Side-chain replacements in a nanobody against an ASCH domain-containing protein

The target, an ASCH domain-containing protein from a marine sediment metagenome: MALENWVKLPVGKVVCMRFKEYRVTPREITDPFWKTPRTVESLLFLVSHVDGKPVDKTFSVVSEKLALEFKPYLEDGSYRGYEWCLVKDAPGFVAPRIAKRTRI

The starting binder, a nanobody of 119 residues: EVQLVESGGGVVQPGGSLRLSCAASGSSIRDNDLAWYRQAPGKQRELVALIDEYRAIVSADSVKGRFTISRVNAKDTVYLQMNSLRPEDTALYYCYMARENPFTLRIYWGQGTLVTVSS

This is the structural model for those sequences.
Amino acid sequence: MALENWVKLPVGKVVCMRFKEYRVTPREITDPFWKTPRTVESLLFLVSHVDGKPVDKTFSVVSEKLALEFKPYLEDGSYRGYEWCLVKDAPGFVAPRIAKRTRI
Amino acid sequence: EVQLVESGGGVVQPGGSLRLSCAASGSSIRDNDLAWYRQAPGKQRELVALIDEYRAIVSADSVKGRFTISRVNAKDTVYLQMNSLRPEDTALYYCYMARENPFTLRIYWGQGTLVTVSS
């Protein structure tokens, strides 16, 4: 997976995505003030569309709170039936929020 | 190897100004979040200002209107312009870079540059 093939959310811009697959995957966090690197689980989506345009990109959800908002739609595959519009309200490690979920 | 080297700290009177610089080597800053943190004696390290790759900025309430973070990607350098300095701004100031992709987050810190605001 190429580093530039992932969806980034500029602050204040609503980005609407459709997803075709997901997986839970480990993500490694290294901070030299900690002796041991940390591993957290992330929700990784394969993205089929961004703002209505076909793409082949990924989108990563690291925030547990945001991942729980997707969770009811994951197991039965219903997440594929929606367009998910997200917005990031501040730079840095601020989780985006779901601004709109629209059945497609 | 990635290194961050701060400079520009010193002793200044209240109301004065300083400009901190942080030069990155071993990595481009272009796609990364950059920040300044500070730590005063007896206190925890706190965010001062952060600038992302799109140049969106967040600053601590205590420095808004007085401190300005900026970046020059061609020089791999991040700056902190500090105006209207106060004694409570006295701290060790650290440069911070976060490199992120879908699988990793790596945080880099400089060694810090001391800012002392006193009469």
């Amino acid at each position: 997976m190429a580093l530039e093939n992932w969806v980034k959310l500029p602050v204040g811009k609503v980005v609407c995505m459709r997803f075709k697959e997901y997986r839970v995957t480990p993500r490694e966090i290294t901070d030299p003030f900690w002796k041991t690197p940390r591993t957290v689980e992330s929700l990784l989506f394969l993205v089929s569309h961004v703002d209505g345009k076909p793409v082949d990109k990924t989108f990563s959800v690291v925030s547990e709170k945001l991942a729980l908002e997707f969770k009811p739609y994951l197991e039965d595959g219903s997440y594929r039936g929606y367009e998910w519009c997200l917005v990031k309200d501040a730079p840095g490690f601020v989780a985006p929020r779901i601004a709109k979920r629209t059945r497609i | 190897e990635v290194q961050l080297v701060e400079s520009g700290g010193g002793v200044v009177q209240p109301g004065g100004s300083l400009r901190l610089s942080c030069a990155a080597s071993g990595s481009s800053i272009r796609d990364n979040d950059l920040a300044w943190y500070r730590q005063a004696p007896g206190k925890q390290r706190e965010l001062v200002a952060l600038i992302d790759e799109y140049r969106a900025i967040v600053s601590a309430d205590s420095v808004k209107g007085r401190f300005t973070i900026s970046r020059v990607n061609a020089k791999d350098t991040v700056y902190l312009q500090m105006n209207s300095l106060r004694p409570e701004d006295t701290a060790l100031y650290y440069c911070y870079m976060a490199r992120e992709n879908p699988f990793t987050l790596r945080i880099y810190w400089g060694q810090g540059t001391l800012v002392t605001v006193s009469s």

Residues are numbered sequentially along each chain, without an antibody numbering scheme. All structures and effects described here came from a computational model and remain unverified by experiment.

The site had two main parts. The binder's CDR3 loop ran alongside a target strand, making backbone hydrogen bonds with Glu28 and Thr30, while CDR2 rested against target loops at Lys8, Pro10, Val11, Pro91 and Gly92. Salt bridges joined binder Glu53 to target Lys8 and binder Glu100 to target Arg27, and framework Trp109 met target Asp31, Pro32 and Phe33. Each variant was made from the running best, initially the starting binder, and compared with it.

1. Binder Pro102, in CDR3, lay against target Trp6 and was changed to Asp. Predicted binding was reduced. The aspartate touched target Leu44 and hydrogen-bonded to Thr58, but left Trp6. The new bond may not have repaid the loss of proline's rigidity and its contact with the indole ring.

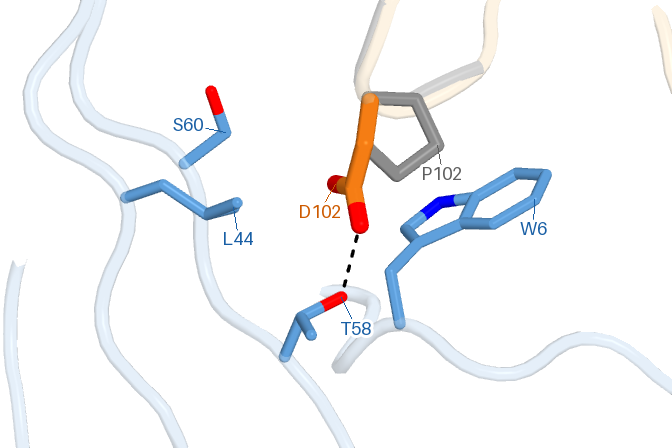
Pro102 to Asp near target Trp6, Leu44, Thr58 and Ser60, with the old side chain gray, the new one orange and target residues blue. These views use one predicted model apiece and draw its polar contacts as dashes; the text counts only contacts that most of the models share.

2. Two replacements were combined, Tyr54 to Val in CDR2 and Ile107 to Arg in CDR3. The tyrosine had covered target Pro10, and the isoleucine had touched target Asp31 and paired its backbone with Thr30. Predicted affinity decreased sharply. No reliable binding arrangement emerged, and either the lost ring or the long, charged arginine could have been responsible.

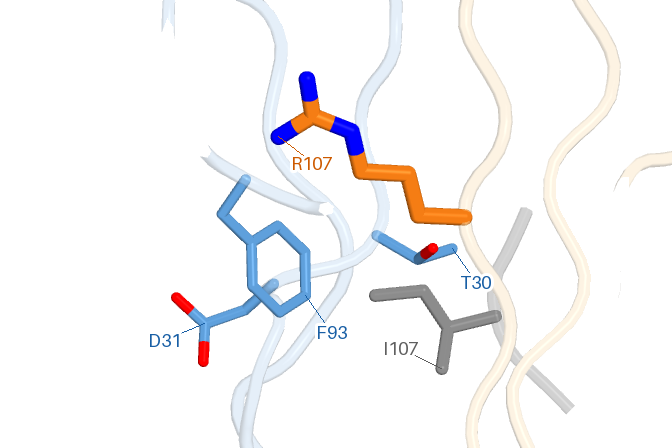
Ile107 to Arg, with target Thr30, Asp31 and Phe93.

3. Binder Pro102, the neighbor of target Trp6, was replaced by Arg. This was expected to reduce affinity greatly. The arginine reached target Thr58 but gave up Trp6 and formed no salt bridge. A long, flexible cation probably fitted poorly where a compact ring had been.

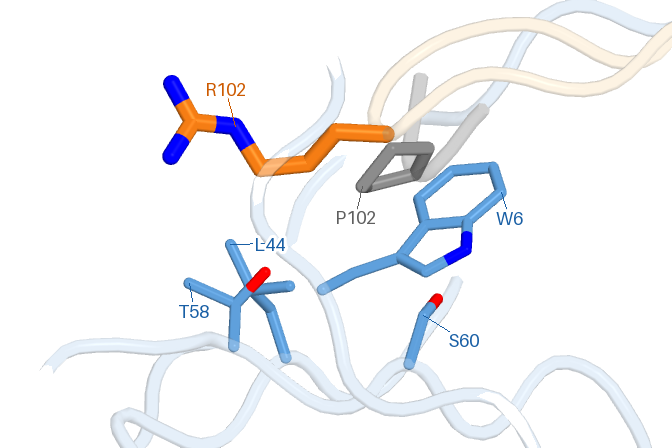
Pro102 to Arg, with target Trp6, Leu44, Thr58 and Ser60.

4. In CDR3, Phe103 was changed to Asp. Its ring had contacted target Met1 and Leu44, and its backbone had bonded to that of Glu28. The replacement was predicted to be harmful. Only the backbone bond survived, suggesting that a small carboxylate could not substitute for hydrophobic packing.

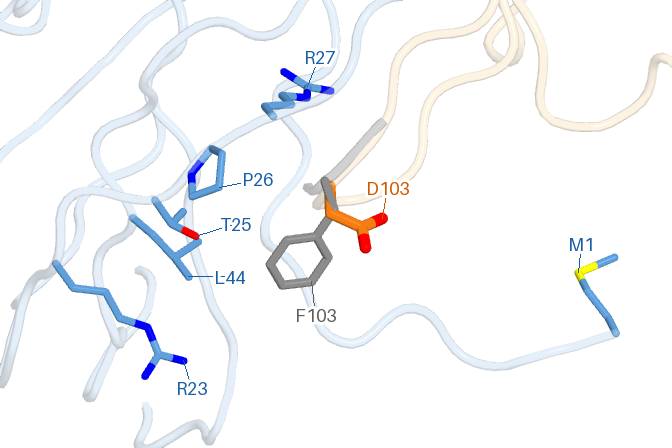
Phe103 to Asp, with nearby target residues including Met1, Arg27 and Leu44.

5. Ala56 of CDR2, which sat against target Val11 and Pro91, became Val. Predicted affinity decreased. Valine touched the same residues, so the contacts offered no explanation, although a branched side chain may have crowded a space suited to a methyl group.

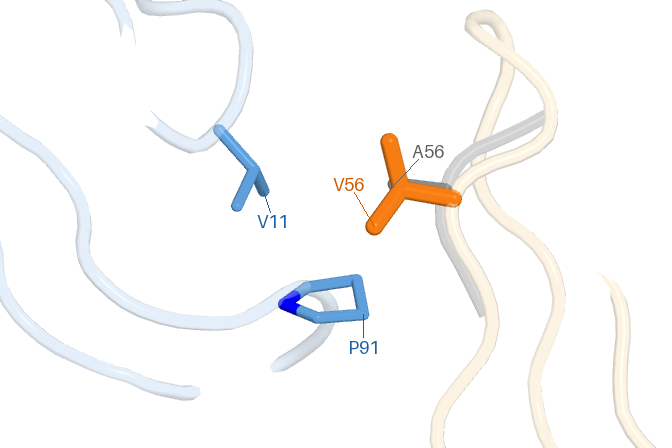
Ala56 to Val, with target Val11 and Pro91.

6. Arg106 of CDR3, which only grazed target Thr30, was replaced by Leu. Predicted binding was greatly reduced, and the model could no longer place the binder with confidence. So slight a contact did not account for this. The arginine may have supported the loop's shape or favorable charge near target Glu28.

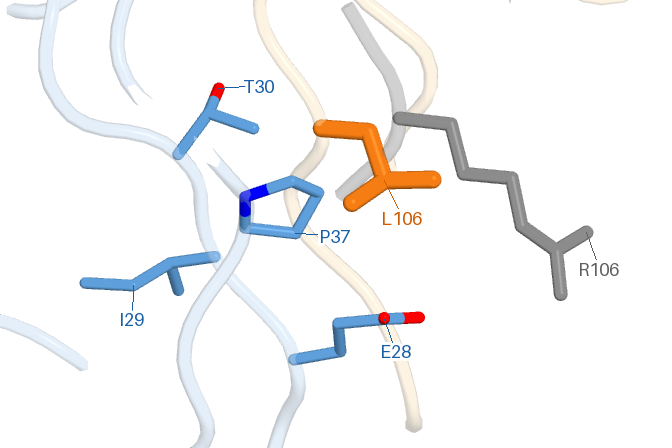
Arg106 to Leu, with target Glu28, Ile29, Thr30 and Pro37.

7. This variant joined Ile57 to Phe in CDR2 with Asn101 to Ala in CDR3. The isoleucine had brushed target Pro91, and the asparagine had made a backbone hydrogen bond to target Arg27. Together they were expected to reduce affinity. Both interactions persisted, and binder Phe103 gained contact with target Thr25, leaving the cause unclear.

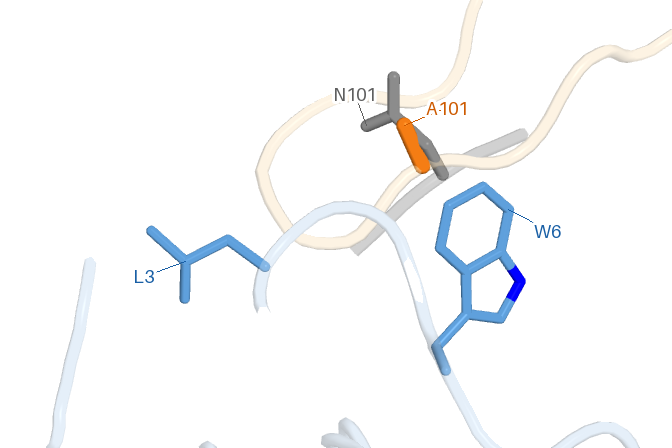
Asn101 to Ala, with target Leu3 and Trp6.

8. Binder Phe103, whose ring met target Met1 and Leu44, was changed to Leu. Predicted binding was essentially unchanged, and the running best was kept. Leucine held the backbone bond to target Glu28 and leaned on Leu3 instead, while binder Trp109 lost contact with target Phe33. Set beside the aspartate result, this suggested that hydrophobic character mattered more here than aromaticity.

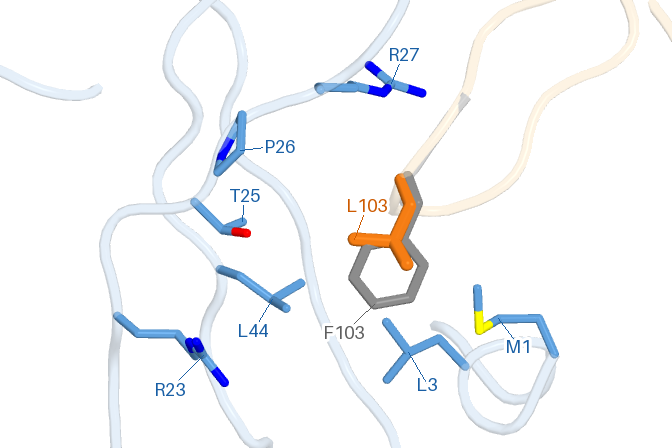
Phe103 to Leu, with nearby target residues including Met1, Leu3 and Leu44.

9. Leu50 of CDR2, resting on target Pro91 and Gly92, was replaced by Phe. The change was predicted to be very harmful, and no dependable complex was found. Because glycine has no side chain, the leucine lay close to the target backbone, probably with little room for a larger, rigid ring.

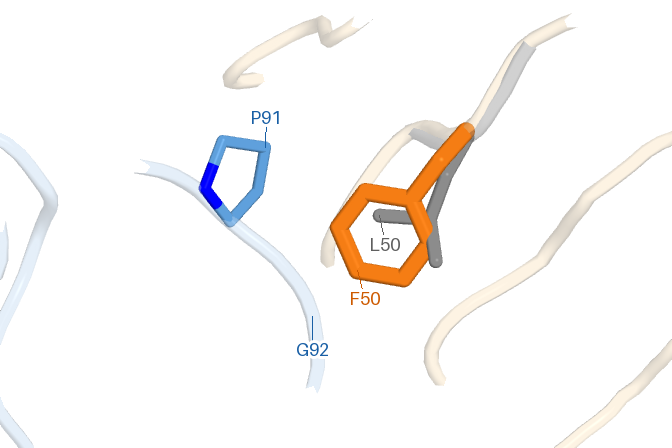
Leu50 to Phe, with the variant laid onto the earlier design's pose beside target Pro91 and Gly92.

10. Binder Tyr54, which covered target Pro10, was changed to Phe. Predicted binding was improved, and this variant became the running best. The ring stayed on Pro10 and also contacted target Lys8. Removing the hydroxyl may have let it settle against the hydrocarbon portion of the lysine.

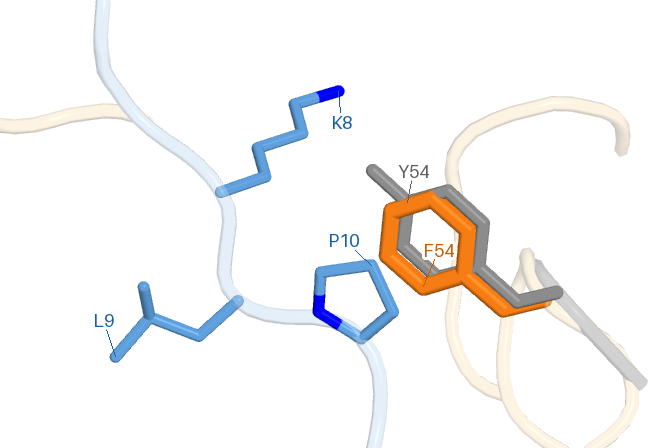
Tyr54 to Phe, with target Lys8, Leu9 and Pro10.

11. Thr104 of CDR3, in only marginal contact with target Arg27 and Glu28, became Tyr. This was expected to enhance affinity, and it was carried forward with Phe54. The tyrosine lay against Glu28, and binder Pro102 gained contact with target Leu44. The larger ring probably covered more of the strand and helped seat the loop.

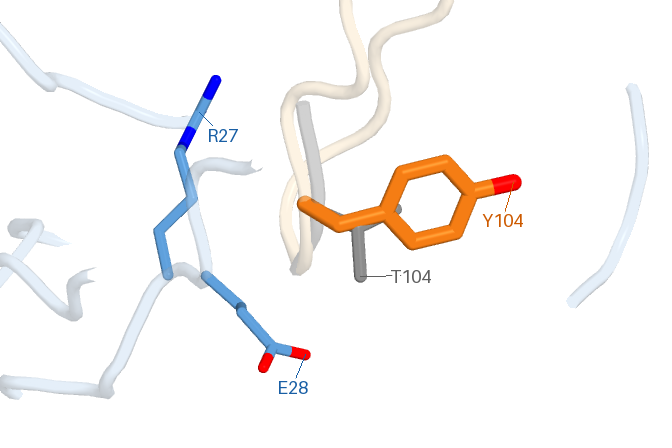
Thr104 to Tyr, with target Arg27 and Glu28.

12. Pro102 to Asp was tried again, now that the binder's proline touched both target Trp6 and Leu44. This time it was predicted to be harmless, with no gain, and proline was retained. The aspartate kept Leu44 and hydrogen-bonded to target Ser60 as well as Thr58. The added bond may have offset the loss of Trp6, illustrating how a replacement can depend on its background.

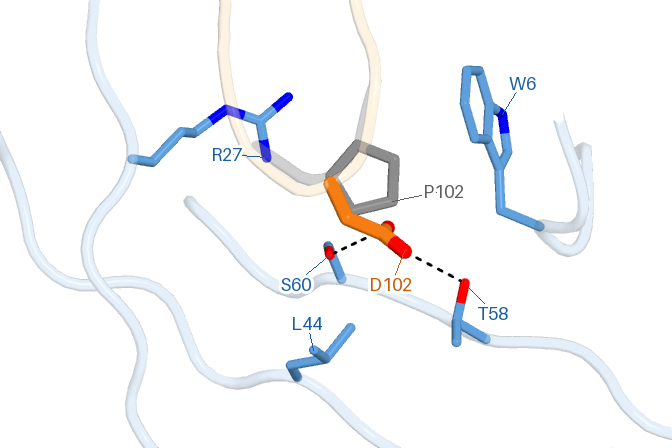
Pro102 to Asp, with target Trp6, Arg27, Leu44, Thr58 and Ser60.

13. Ala56 to Leu was combined with Asn101 to Lys. The binder's alanine had adjoined target Val11 and Pro91, while its asparagine had touched target Trp6 and made a backbone hydrogen bond to Arg27. Predicted affinity decreased steeply, and the binder's placement became uncertain. Crowding at position 56 would agree with the valine result, but a lysine near Arg27 could also have contributed.

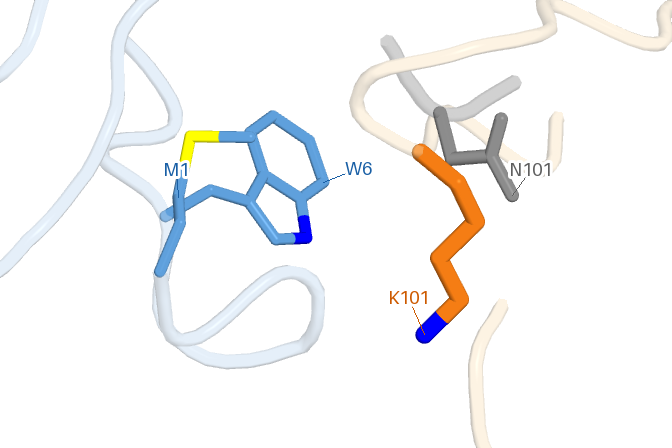
Asn101 to Lys, with target Met1 and Trp6.

14. Two CDR3 replacements were made, Glu100 to Gln and Ile107 to Asn. The glutamate had formed a salt bridge with target Arg27, and the isoleucine had touched target Asp31 and paired its backbone with Thr30. The combination was predicted to be helpful, and both joined the running best. Gln100 hydrogen-bonded to Arg27, while Asn107 kept the old contacts and added a side-chain bond to the Thr30 backbone. Binder Tyr104 exchanged its packing on Glu28 for a backbone hydrogen bond to Arg27. A richer hydrogen-bond network was a plausible cause, but neither replacement could be credited alone.

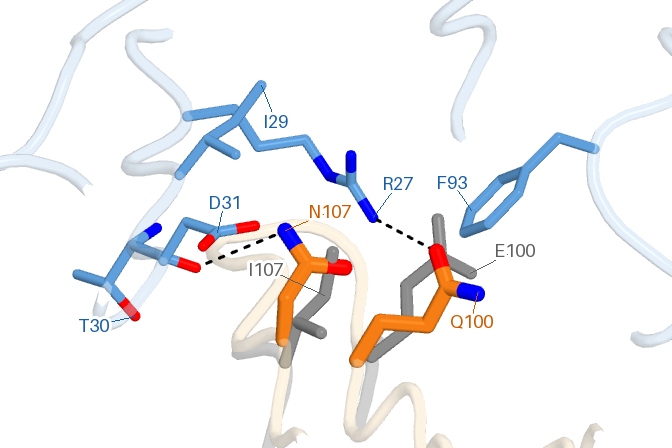
Ile107 to Asn and Glu100 to Gln, with target Arg27, Ile29, Thr30, Asp31 and Phe93.

15. Binder Tyr104, with its backbone hydrogen bond to target Arg27, was changed to Ser. Predicted binding was greatly reduced. The serine found no stable partner, the binder shifted, and its Gln100 and Asn101 lost their bonds to Arg27. New contacts, including a salt bridge from the binder's own Asp31 to target Lys8, did not compensate. The ring had probably been steadying this stretch of CDR3.

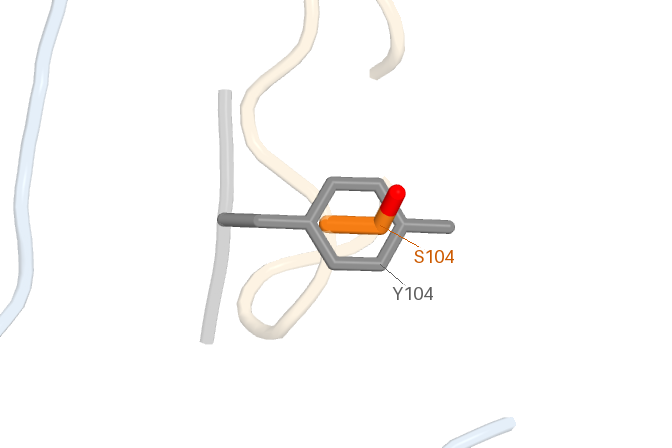
Tyr104 to Ser, with the old binder laid onto the new pose and no target residue close enough to draw.

16. Asp52 to Val in CDR2 accompanied Pro102 to Trp in CDR3. The aspartate had touched target Pro91, and the proline had nestled among target Trp6, Leu44 and Ser60. The pair was predicted to be very harmful, yielding no credible binding mode. Tryptophan may have been too bulky, as arginine perhaps was, but the effect of losing Asp52 could not be separated.

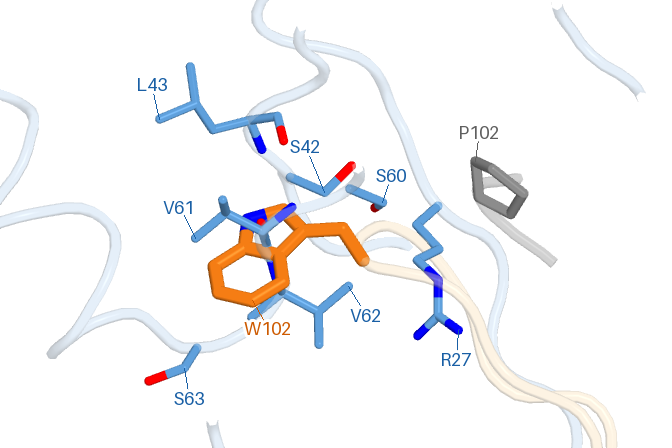
Pro102 to Trp, with the variant laid onto the earlier design's pose near target Arg27, Ser42, Leu43 and Ser60 to Ser63.

17. Isoleucine replaced binder Tyr104, which had been hydrogen-bonded to target Arg27. A large decrease in predicted affinity followed. Ile104 made no lasting contact, binder Gln100 and Asn101 again released Arg27, and Pro102 left target Leu44. Binder Asp31 paired with target Lys8 but also approached the like-charged Glu4. Hydrophobicity alone apparently could not replace the flat ring in this background.

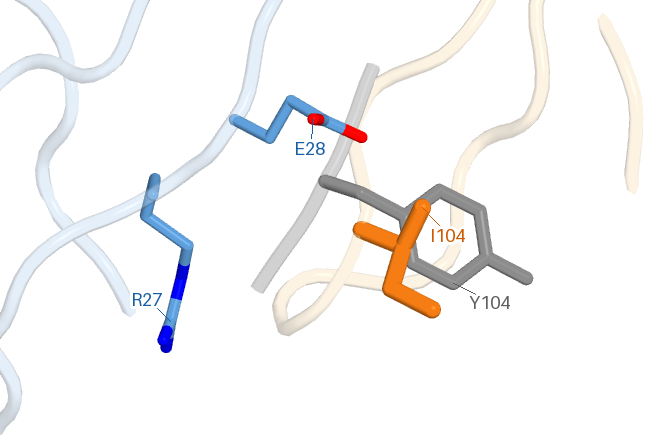
Tyr104 to Ile, with target Arg27 and Glu28.

18. Tyr104 to Leu was paired with Leu105 to Ile. The binder's tyrosine had bonded to target Arg27, while its leucine had packed against target Ile29 and Phe93 and paired its backbone with Glu28 and Thr30. This was expected to reduce affinity severely. Leu104 had no consistent contact, Ile105 touched Arg27 instead of its former partners, and binder Phe103 lost its backbone bond to Glu28. The strand pairing appeared to have come apart, though losing the tyrosine might alone have explained the outcome.

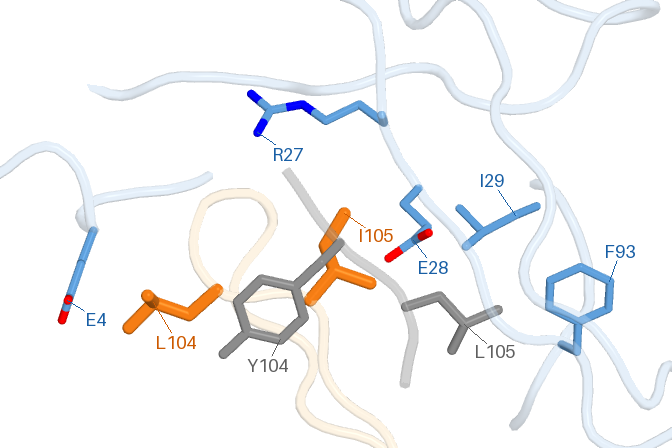
Leu105 to Ile and Tyr104 to Leu, with target Glu4, Arg27, Glu28, Ile29 and Phe93.

19. Pro102 to Val was combined with Leu105 to Lys. The binder's proline had contacted target Trp6, Leu44 and Ser60, and its leucine had lain on target Ile29 and Phe93. Predicted affinity decreased greatly. Val102 retained only Leu44, and Lys105 kept the backbone bonds to Glu28 and Thr30 but lost the hydrophobic packing. Binder Tyr104 and Asn107 also lost backbone bonds. A charge on this nonpolar patch was probably costly, although the valine may have shared responsibility.

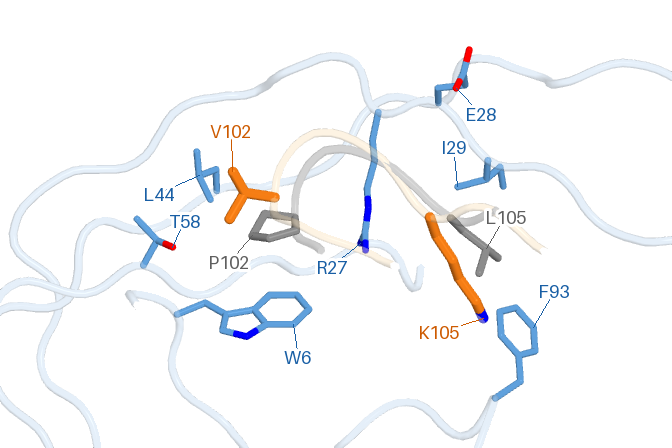
Pro102 to Val and Leu105 to Lys, with target Trp6, Arg27, Glu28, Ile29, Leu44, Thr58 and Phe93.

The best design overall was variant 14, carrying Tyr54 to Phe, Glu100 to Gln, Thr104 to Tyr and Ile107 to Asn. Its interface was modelled with confidence, and its predicted binding was greatly improved over the start.

Its sequence: EVQLVESGGGVVQPGGSLRLSCAASGSSIRDNDLAWYRQAPGKQRELVALIDEFRAIVSADSVKGRFTISRVNAKDTVYLQMNSLRPEDTALYYCYMARQNPFYLRNYWGQGTLVTVSS

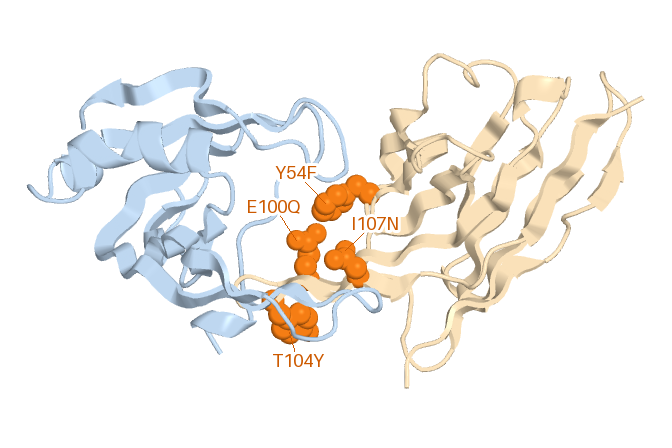
The whole final complex, with the target pale blue, the binder pale orange and side chains that differ from the start as orange spheres.

Against this target, the predictions favored a CDR3 whose backbone paired with target Glu28 and Thr30 through binder positions 103, 105 and 107. They favored a hydrophobic Phe or Leu at 103, Tyr at 104, and retention of Leu105 over target Ile29 and Phe93. Position 102 suited compact proline, with Asp tolerated in one background. The neutral amides Gln100 and Asn107 were favored as a pair, hydrogen-bonding to target Arg27 and Thr30. In CDR2, the preference was for Phe54 over target Lys8 and Pro10, with Leu50 and small Ala56 against Pro91. Binder Glu53 at target Lys8 and Trp109 at target Asp31 to Phe33 also contributed contacts, but were never varied.

The predictions argued against added bulk at binder positions 50 and 56, Arg at 102, Asp at 103, and Ser or Ile in place of Tyr104. They also disfavored exchanging Arg106 for Leu, although that arginine scarcely met the target.